The target is a stress-response A/B barrel domain-containing protein from Thermothelomyces, possibly just one domain of it.

Target sequence: MPVLQRDTLFKLAGGNKQDRDRLIEAYQVLAREARKDGKPYIADVEVRPLLDHKASQGYTLRARTSFASAEDMRYFDSECPAHKALKERVMSLGSVLAPPLVLVTELEESV

Starting nanobody, numbered sequentially along the chain: EVQLVESGGGVVQPGGSLRLSCVASRINLKDKAMAWYRQTPGNQRDWLATIDTKSGTKYADSVKGRFTVSRDNAKNTVYLQMNSLRPEDTALYYCRDYFSPYWGQGTLVTVSS

Backbone model:
Amino acid sequence: MPVLQRDTLFKLAGGNKQDRDRLIEAYQVLAREARKDGKPYIADVEVRPLLDHKASQGYTLRARTSFASAEDMRYFDSECPAHKALKERVMSLGSVLAPPLVLVTELEESV
Amino acid sequence: EVQLVESGGGVVQPGGSLRLSCVASRINLKDKAMAWYRQTPGNQRDWLATIDTKSGTKYADSVKGRFTVSRDNAKNTVYLQMNSLRPEDTALYYCRDYFSPYWGQGTLVTVSS
């Protein structure tokens, strides 16, 4: 059961659709390949385009990853080879200039 | 908890130079793309520069040609060399792991005659 939800928001210059699709694919690879101690540990991976709208403030894509613990998120950030590969893929995309915005929500159990 | 410590800020005259440092604890920067930002009161943090794991760099137009990002993996440190400083460069400067949600306290640069 996840306790942390991480949203990673990208600005793709010029609304570049090819780089958007490449980024979506990179997150699909992450979802398949990410392992901790030989086991999948990312509870959910969801990637969605944002509406082309003033309210989106130039953000074009949201990637959501969920974790069962703060330790799993630290592993994701610092050690996960699948996440390292995704980071390198993002860095290679010509339309991604500034780093993504990363937001973390702490999830609470429902009553 | 990942901690990044920025240093090297200070007061400098227009046209001067400063080198900022970003030292990490509990993580190894050699495997991290890193970025520099700055923030003035009442504004969002502005991205300035990125350095990837292979020392490839990207710069915001506002600092291109004046600022240089570099890394020294042996010292677990990333640098921002700032030349030809202007009063509008006065800000709180932060380093950041490219994909991290975490921010440090920053180091203050004041450009004033």
């Amino acid at each position: 059961m996840p306790v942390l939800q991480r949203d990673t928001l990208f600005k793709l210059a010029g609304g570049n659709k090819q780089d958007r699709d490449r980024l979506i694919e990179a997150y699909q690879v992450l979802a398949r390949e990410a392992r901790k101690d030989g086991k999948p540990y990312i509870a959910d991976v969801e990637v969605r385009p944002l509406l082309d709208h003033k309210a989106s403030q130039g953000y074009t894509l949201r990637a959501r990853t969920s974790f069962a613990s703060a330790e799993d998120m630290r592993y994701f950030d610092s050690e996960c080879p699948a996440h390292k590969a995704l980071k390198e893929r993002v860095m290679s995309l010509g339309s991604v200039l500034a780093p993504p915005l990363v937001l973390v929500t702490e999830l609470e159990e429902s009553v | 908890e990942v901690q990044l410590v920025e240093s090297g800020g200070g007061v400098v005259q227009p046209g001067g130079s400063l080198r900022l440092s970003c030292v990490a604890s509990r993580i190894n920067l050699k495997d991290k793309a890193m970025a520099w930002y700055r923030q003035t009161p009442g504004n969002q943090r502005d991205w300035l520069a990125t350095i990837d794991t292979k020392s490839g760099t990207k710069y915001a137009d506002s600092v291109k040609g004046r600022f240089t990002v570099s890394r020294d993996n042996a010292k677990n440190t990333v640098y921002l060399q700032m030349n030809s400083l202007r009063p509008e460069d006065t800000a709180l400067y932060y380093c950041r792991d490219y994909f991290s949600p975490y921010w440090g306290q920053g180091t203050l640069v004041t450009v004033s005659s």

Every structure and every effect on binding described here is a computational prediction, not a measurement.

Does A33→D + Y98→F improve the starting nanobody's fit to the target? Yes, predicted binding improves. Binder position 33, in CDR1, rests on target M91 as either alanine or aspartate. In CDR3, Y98 lies against target M91, P99 and P100, and F98 extends this to V96 and A98. Binder T50 also gains a hydrogen bond to the backbone of target L97, while binder F99 and P101 each lose a contact. Shedding the hydroxyl plausibly suits this nonpolar patch, though neither edit is tested alone. This variant becomes the template, the design on which further edits are made.

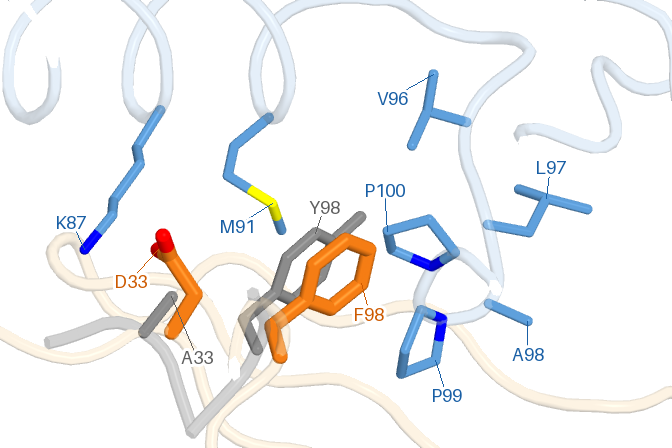
A33→D and Y98→F near target M91 and V96 through P100, with old side chains in gray, new ones in orange and target residues in blue. Here and below, any dashes link polar atoms that lie close in one sampled model; the text goes by what most predictions agree on, which may be fewer bonds.

Should D33→P + F98→Y be avoided? Yes, predicted binding drops sharply. P33 still touches target M91. The restored tyrosine hydrogen-bonds to the backbone of target A98 but no longer packs against V96 or A98. Binder T50 loses its hydrogen bond, and binder A35 and D52 lose hold of target P99 and M91. Proline may distort CDR1, or the hydroxyl may hinder close seating.

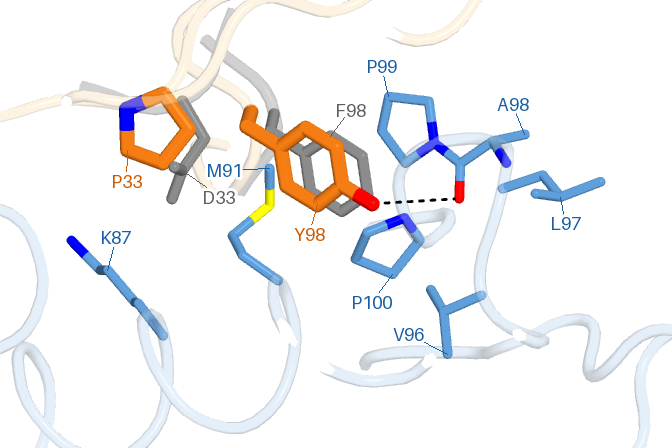
D33→P and F98→Y beside target K87, M91 and V96 through P100.

How does the D33→I + P101→G variant bind compared with the template? It is predicted to bind much more weakly. I33 reaches target K87 and E88 as well as M91, while glycine gives up the contact that CDR3's P101 makes with target V102. The nanobody shifts, gaining a hydrogen bond from its T53 to target E88 but parting its A35 and W47 from target P99 and A98. New contacts on the target's helix apparently fail to make up for a disturbed fit on the loop that follows it.

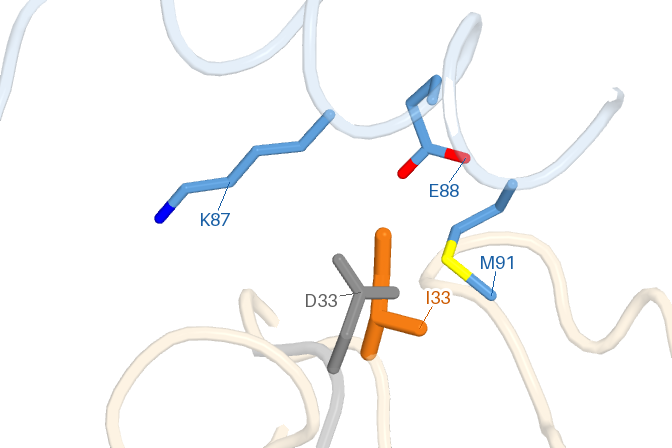
D33→I beside target K87, E88 and M91.

Is binding increased, decreased or unchanged by T50→S + R96→F? Greatly decreased in the prediction, which finds no reliable binding arrangement. In the template, T50 in CDR2 and R96 in CDR3 hydrogen-bond to the target backbone at L97 and P100, respectively. Serine keeps the hydroxyl but lacks threonine's methyl group, and phenylalanine replaces a flexible, charged donor with a rigid ring. Either could be responsible.

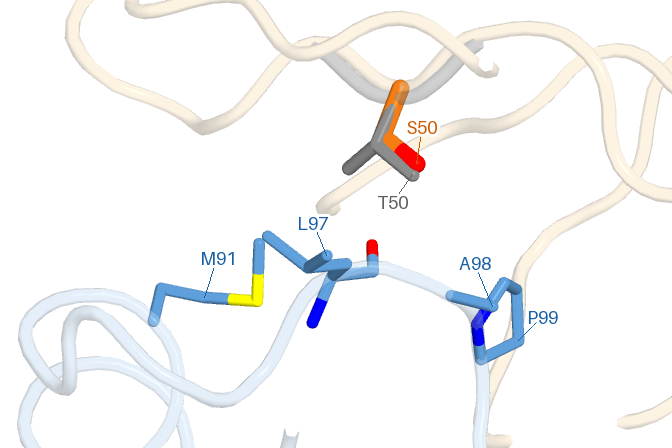
T50→S overlaid on the template's pose, near target M91, L97, A98 and P99.

Is D52→Y + K58→E a favourable change? No, it is predicted to be strongly unfavourable, and the nanobody cannot be placed with confidence. Both positions are in CDR2. In the template, D52 touches target M91, while K58 hydrogen-bonds to the backbone of target L93 and V96 and lies along L97. Glutamate cannot donate to backbone carbonyls as lysine does, and tyrosine may be too bulky beside M91.

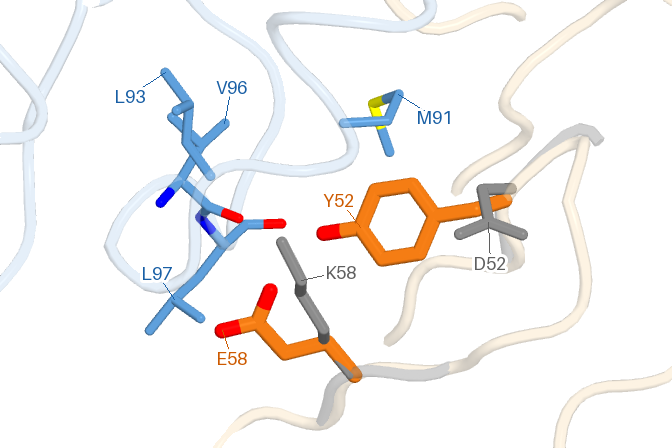
D52→Y and K58→E overlaid on the template's pose, near target M91, L93, V96 and L97.

Does A35→Q + F99→G strengthen the nanobody's hold? No, the modelled hold is far weaker, with no dependable docking. The template's small A35, in CDR1, sits against target P99, where glutamine may not fit. Its F99, in CDR3, covers target K87, V90 and M91 and makes a backbone hydrogen bond to target R6. Glycine removes the whole ring and probably loosens CDR3.

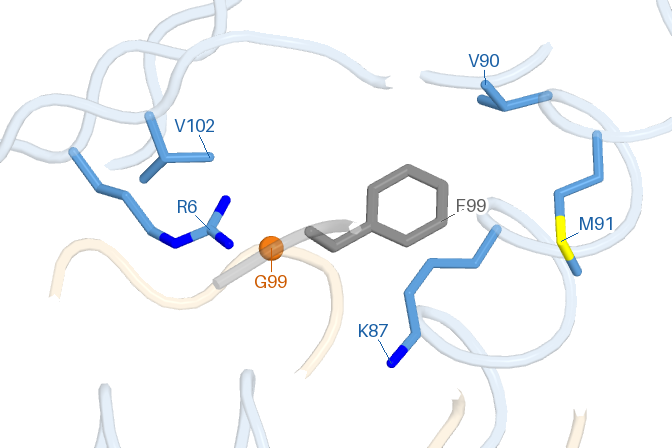
F99→G near target R6, K87, V90, M91 and V102.

Does S55→G + K58→L make the two surfaces more complementary? No, predicted binding worsens greatly, leaving the nanobody's position uncertain. S55, in CDR2, has no lasting contact to lose, although glycine could alter the loop's shape. Leucine at 58 could still lie against target L97, but its side chain cannot hydrogen-bond to target L93 or V96. As with glutamate, the missing amino group is a plausible cause.

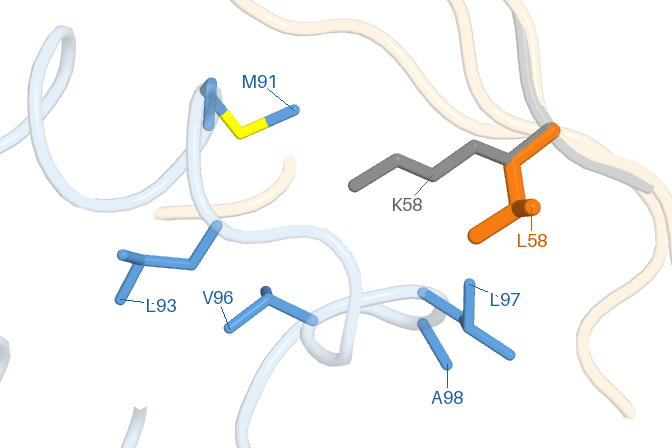
K58→L overlaid on the template's pose, near target M91, L93 and V96 through A98.

Is K32→Y + P101→G a pair to avoid? Not necessarily; it is predicted to be about neutral. Tyrosine removes a CDR1 positive charge close to target K87 but finds no stable partner, and G101 again leaves target V102. Binder R96 trades its hydrogen bond to target P100 for contact with P99, and binder F99 loses its bond to target R6. Relief of repulsion may offset these losses. Glycine at 101 is tolerated here, which casts suspicion on D33→I in the earlier pairing. The template stays as it is.

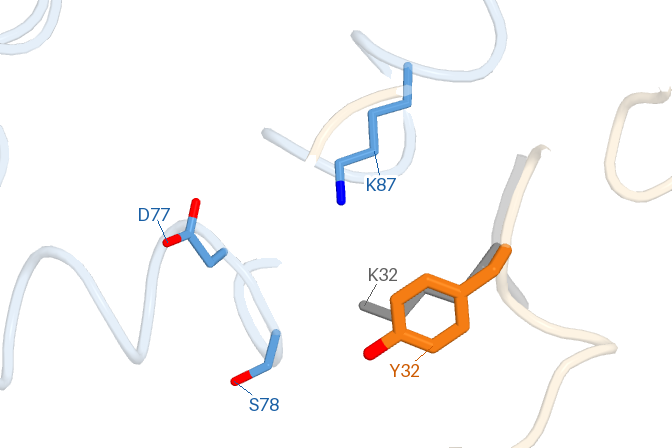
K32→Y near target D77, S78 and K87.

How does A35→Q + F98→Q compare with the template? It is expected to bind far more weakly, and no convincing complex emerges. Both edits put polar amides where nonpolar side chains meet target P99. The template's F98 also spans target M91, V96, A98 and P100, a surface that glutamine probably covers poorly. Crowding at binder position 35 may contribute too.

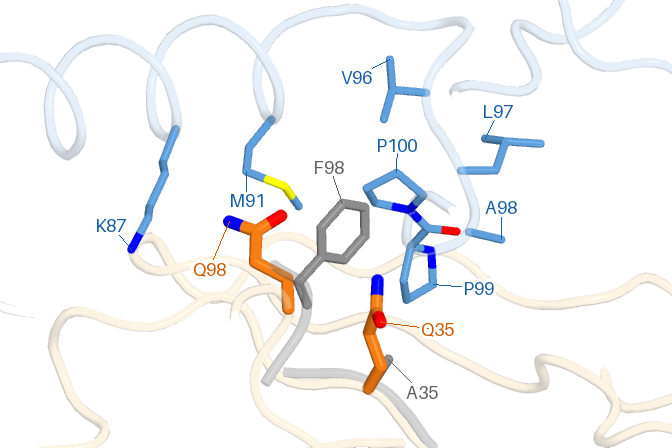
A35→Q and F98→Q overlaid on the template's pose, near target M91 and V96 through P100.

Does R96→Y + F99→T raise binding, lower it or leave it unchanged? It lowers predicted binding steeply, and the docking becomes unreliable. Tyrosine replaces the arginine that bonds to the backbone of target P100, and threonine is probably too small to cover target K87, V90 and M91 as F99 does. Since the P100 bond has already been lost without clear harm, ring bulk at 96 or lost packing at 99 seems a likelier explanation.

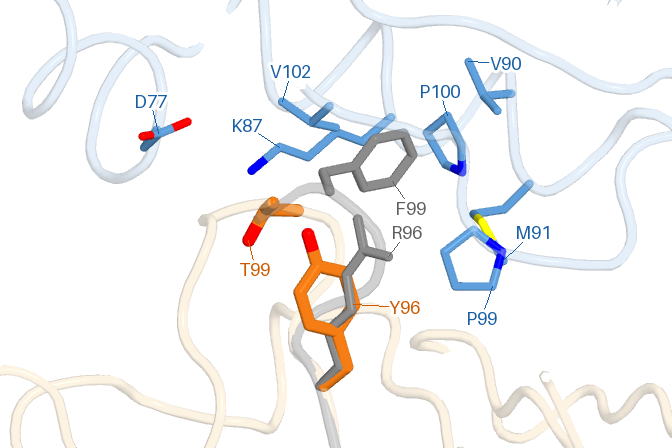
R96→Y and F99→T overlaid on the template's pose, near target K87, V90, M91, P99 and P100.

Would T50→V + Y102→F be favourable? No, the prediction is strongly unfavourable. Valine has threonine's shape without its hydroxyl, so it touches target M91 but loses the hydrogen bond to L97. In CDR3, Y102 only grazes target M73, and F102 makes no consistent contact. Binder A35, R96 and P101 also lose their links to target P99, P100 and V102. The lost bond at 50 may unsettle the fit, though both edits remove a hydroxyl.

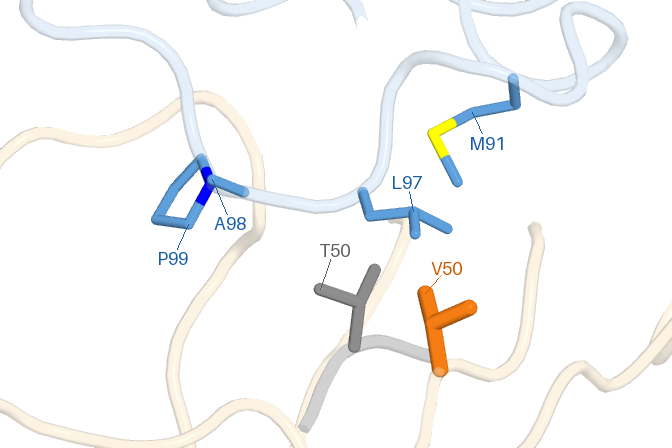
T50→V near target M91, L97, A98 and P99.

Does D52→T + P101→F tighten the nanobody's grip? No, predicted binding stays roughly where it was. T52 touches target M91 just as aspartate does, suggesting that charge is not essential there. F101 keeps the contact with target V102 and adds M73 and V104, while binder R96 picks up target P99. The contacts do not explain why this extra packing brings no gain, and the edits are not kept.

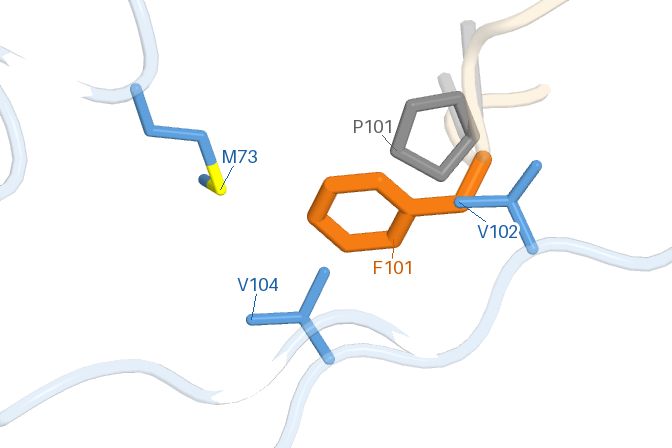
P101→F beside target M73, V102 and V104.

Does F98→E + P101→G improve the match to the target? No, computed binding is much worse, with no trustworthy placement. Glutamate puts a negative charge where the template's ring meets target M91, V96, A98, P99 and P100, none of which can neutralise it. G101 removes the side chain that touches target V102, but that edit has been tolerated once, so the glutamate is the likelier cause.

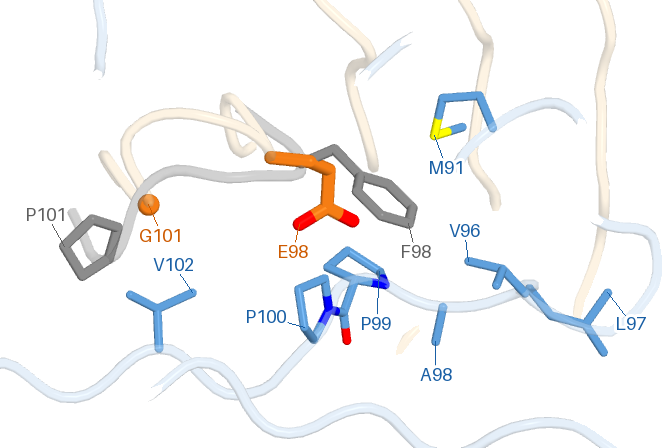
F98→E and P101→G overlaid on the template's pose, near target M91, V96 through P100 and V102.

Should a designer steer clear of F99→I + P101→V? Yes, predicted binding falls heavily, and no well-defined complex forms. Both new side chains are hydrophobic, but they branch close to the backbone and may reshape CDR3. Position 101, beside target V102, has accepted both glycine and phenylalanine. That points tentatively to 99, where isolatedly greasy character may be insufficient without a flat ring across target K87, V90 and M91.

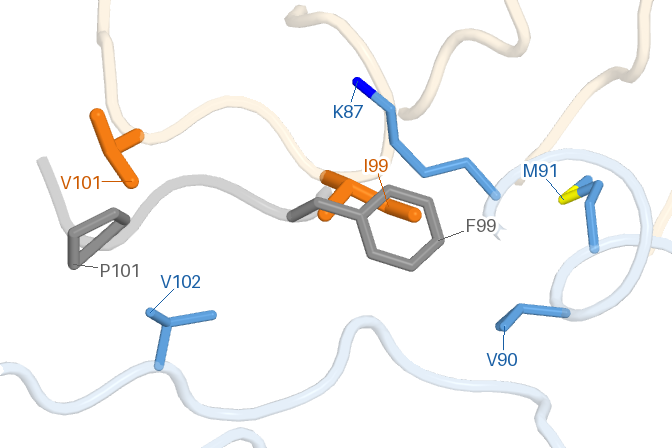
F99→I and P101→V near target K87, V90, M91 and V102.

How does K58→L + F98→K bind relative to the template? Far more weakly, according to the prediction, which cannot settle on an orientation. Leucine again removes the side chain that bonds to target L93 and V96, while lysine brings a charge to the nonpolar patch around target M91 and P99. Either could disrupt the interface, and both echo earlier losses at these positions.

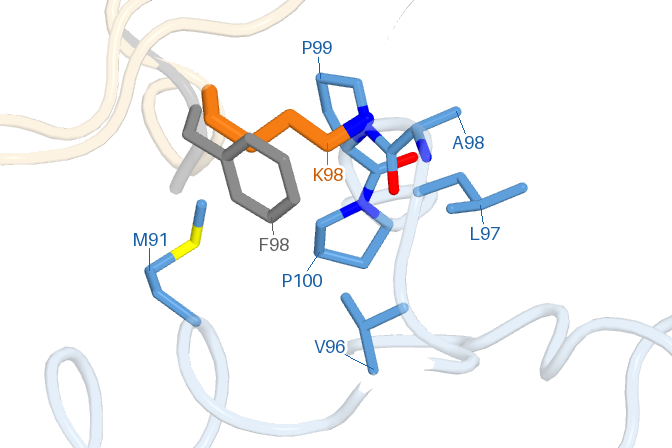
F98→K overlaid on the template's pose, near target M91 and V96 through P100.

Does T50→P + Y102→F increase binding, decrease it or make no difference? It decreases predicted binding. P50 cannot donate the hydrogen bond to target L97 and merely brushes L97 and M91, while F102 again loses the faint contact with target M73. Binder F98 and F99 gain some packing, but binder A35 and W47 both part from target P99. This is consistent with a role for threonine at 50, although a cost from Y102→F cannot be excluded.

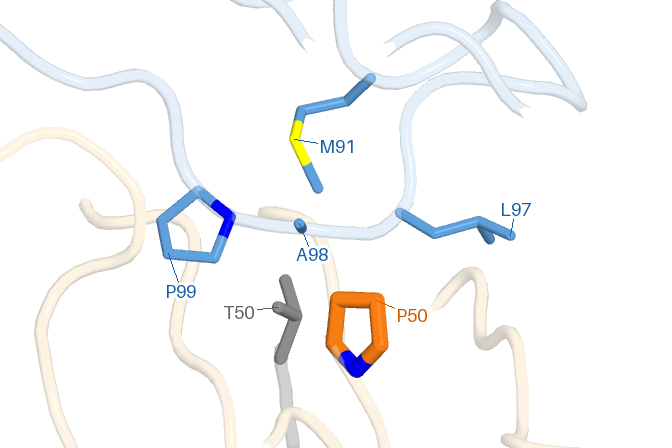
T50→P near target M91, L97, A98 and P99.

Is T53→R + S100→G a helpful change? Yes, it is predicted to be favourable. In CDR2, T53 has no regular partner, whereas R53 lightly touches target K84, K87 and E88. Position 100, in CDR3, makes no stable contact as serine or glycine. Binder K32 no longer sits close to target K87, binder W47 leaves target P99, and binder R96 swaps its bond to P100 for contact with P99. Attraction to target E88, less repulsion at K32 or a more pliable CDR3 might help, but the contacts do not settle which. This variant becomes the template.

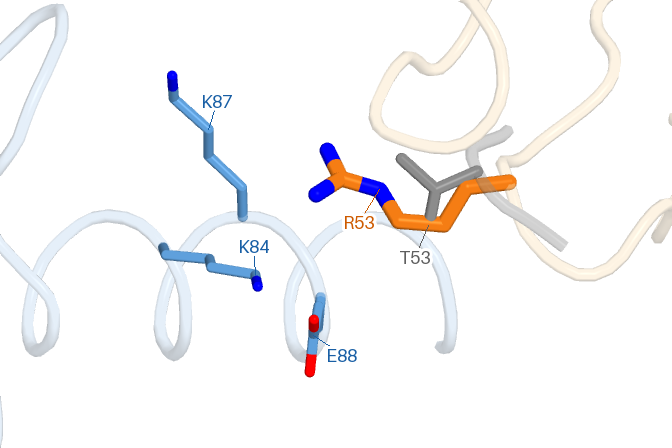
T53→R beside target K84, K87 and E88.

The best design overall carries A33→D + T53→R + Y98→F + S100→G. It is predicted to bind far better than the starting nanobody, with a confidently modelled interface.

Final sequence: EVQLVESGGGVVQPGGSLRLSCVASRINLKDKDMAWYRQTPGNQRDWLATIDRKSGTKYADSVKGRFTVSRDNAKNTVYLQMNSLRPEDTALYYCRDFFGPYWGQGTLVTVSS

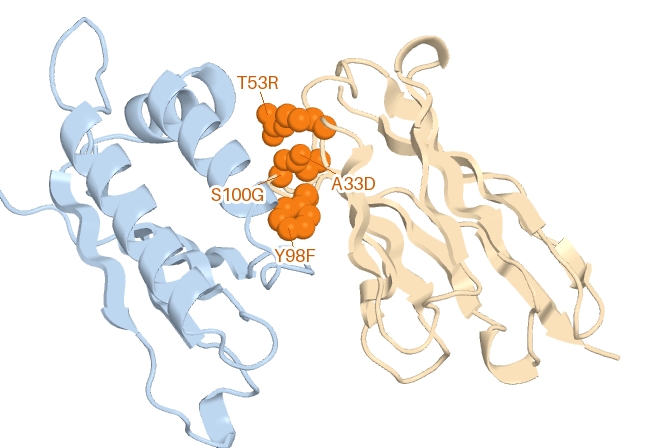
The whole final complex, with the target in pale blue, the binder in pale orange and side chains that differ from the start as orange spheres.

The predictions favour a binder that covers the target's helix around K87, V90 and M91 and the loop from L93 to P100. Aromatic rings carry the centre, with binder F98 over target M91, A98, P99 and P100, and binder F99 over target K87, V90 and M91. Binder framework residues Y37 and W47, left unedited, support them on the target's loop, along with a small A35 and the long R96 against target P99. That loop's exposed backbone suits hydrogen-bonding side chains, with binder T50 reaching target L97 and binder K58 reaching target M91, L93 and V96. Compact polar residues at binder positions 33 and 52 fit beside target M91, R53 with G100 is favoured as a pair, and position 101 appears permissive.

Because the edits come in pairs, the cautions are inferences. The predictions argue against charged or amide side chains at binder position 98, losing the ring at 99, replacing T50 or K58, glutamine at 35, aromatic rings at 52 or 96, and proline or isoleucine at 33.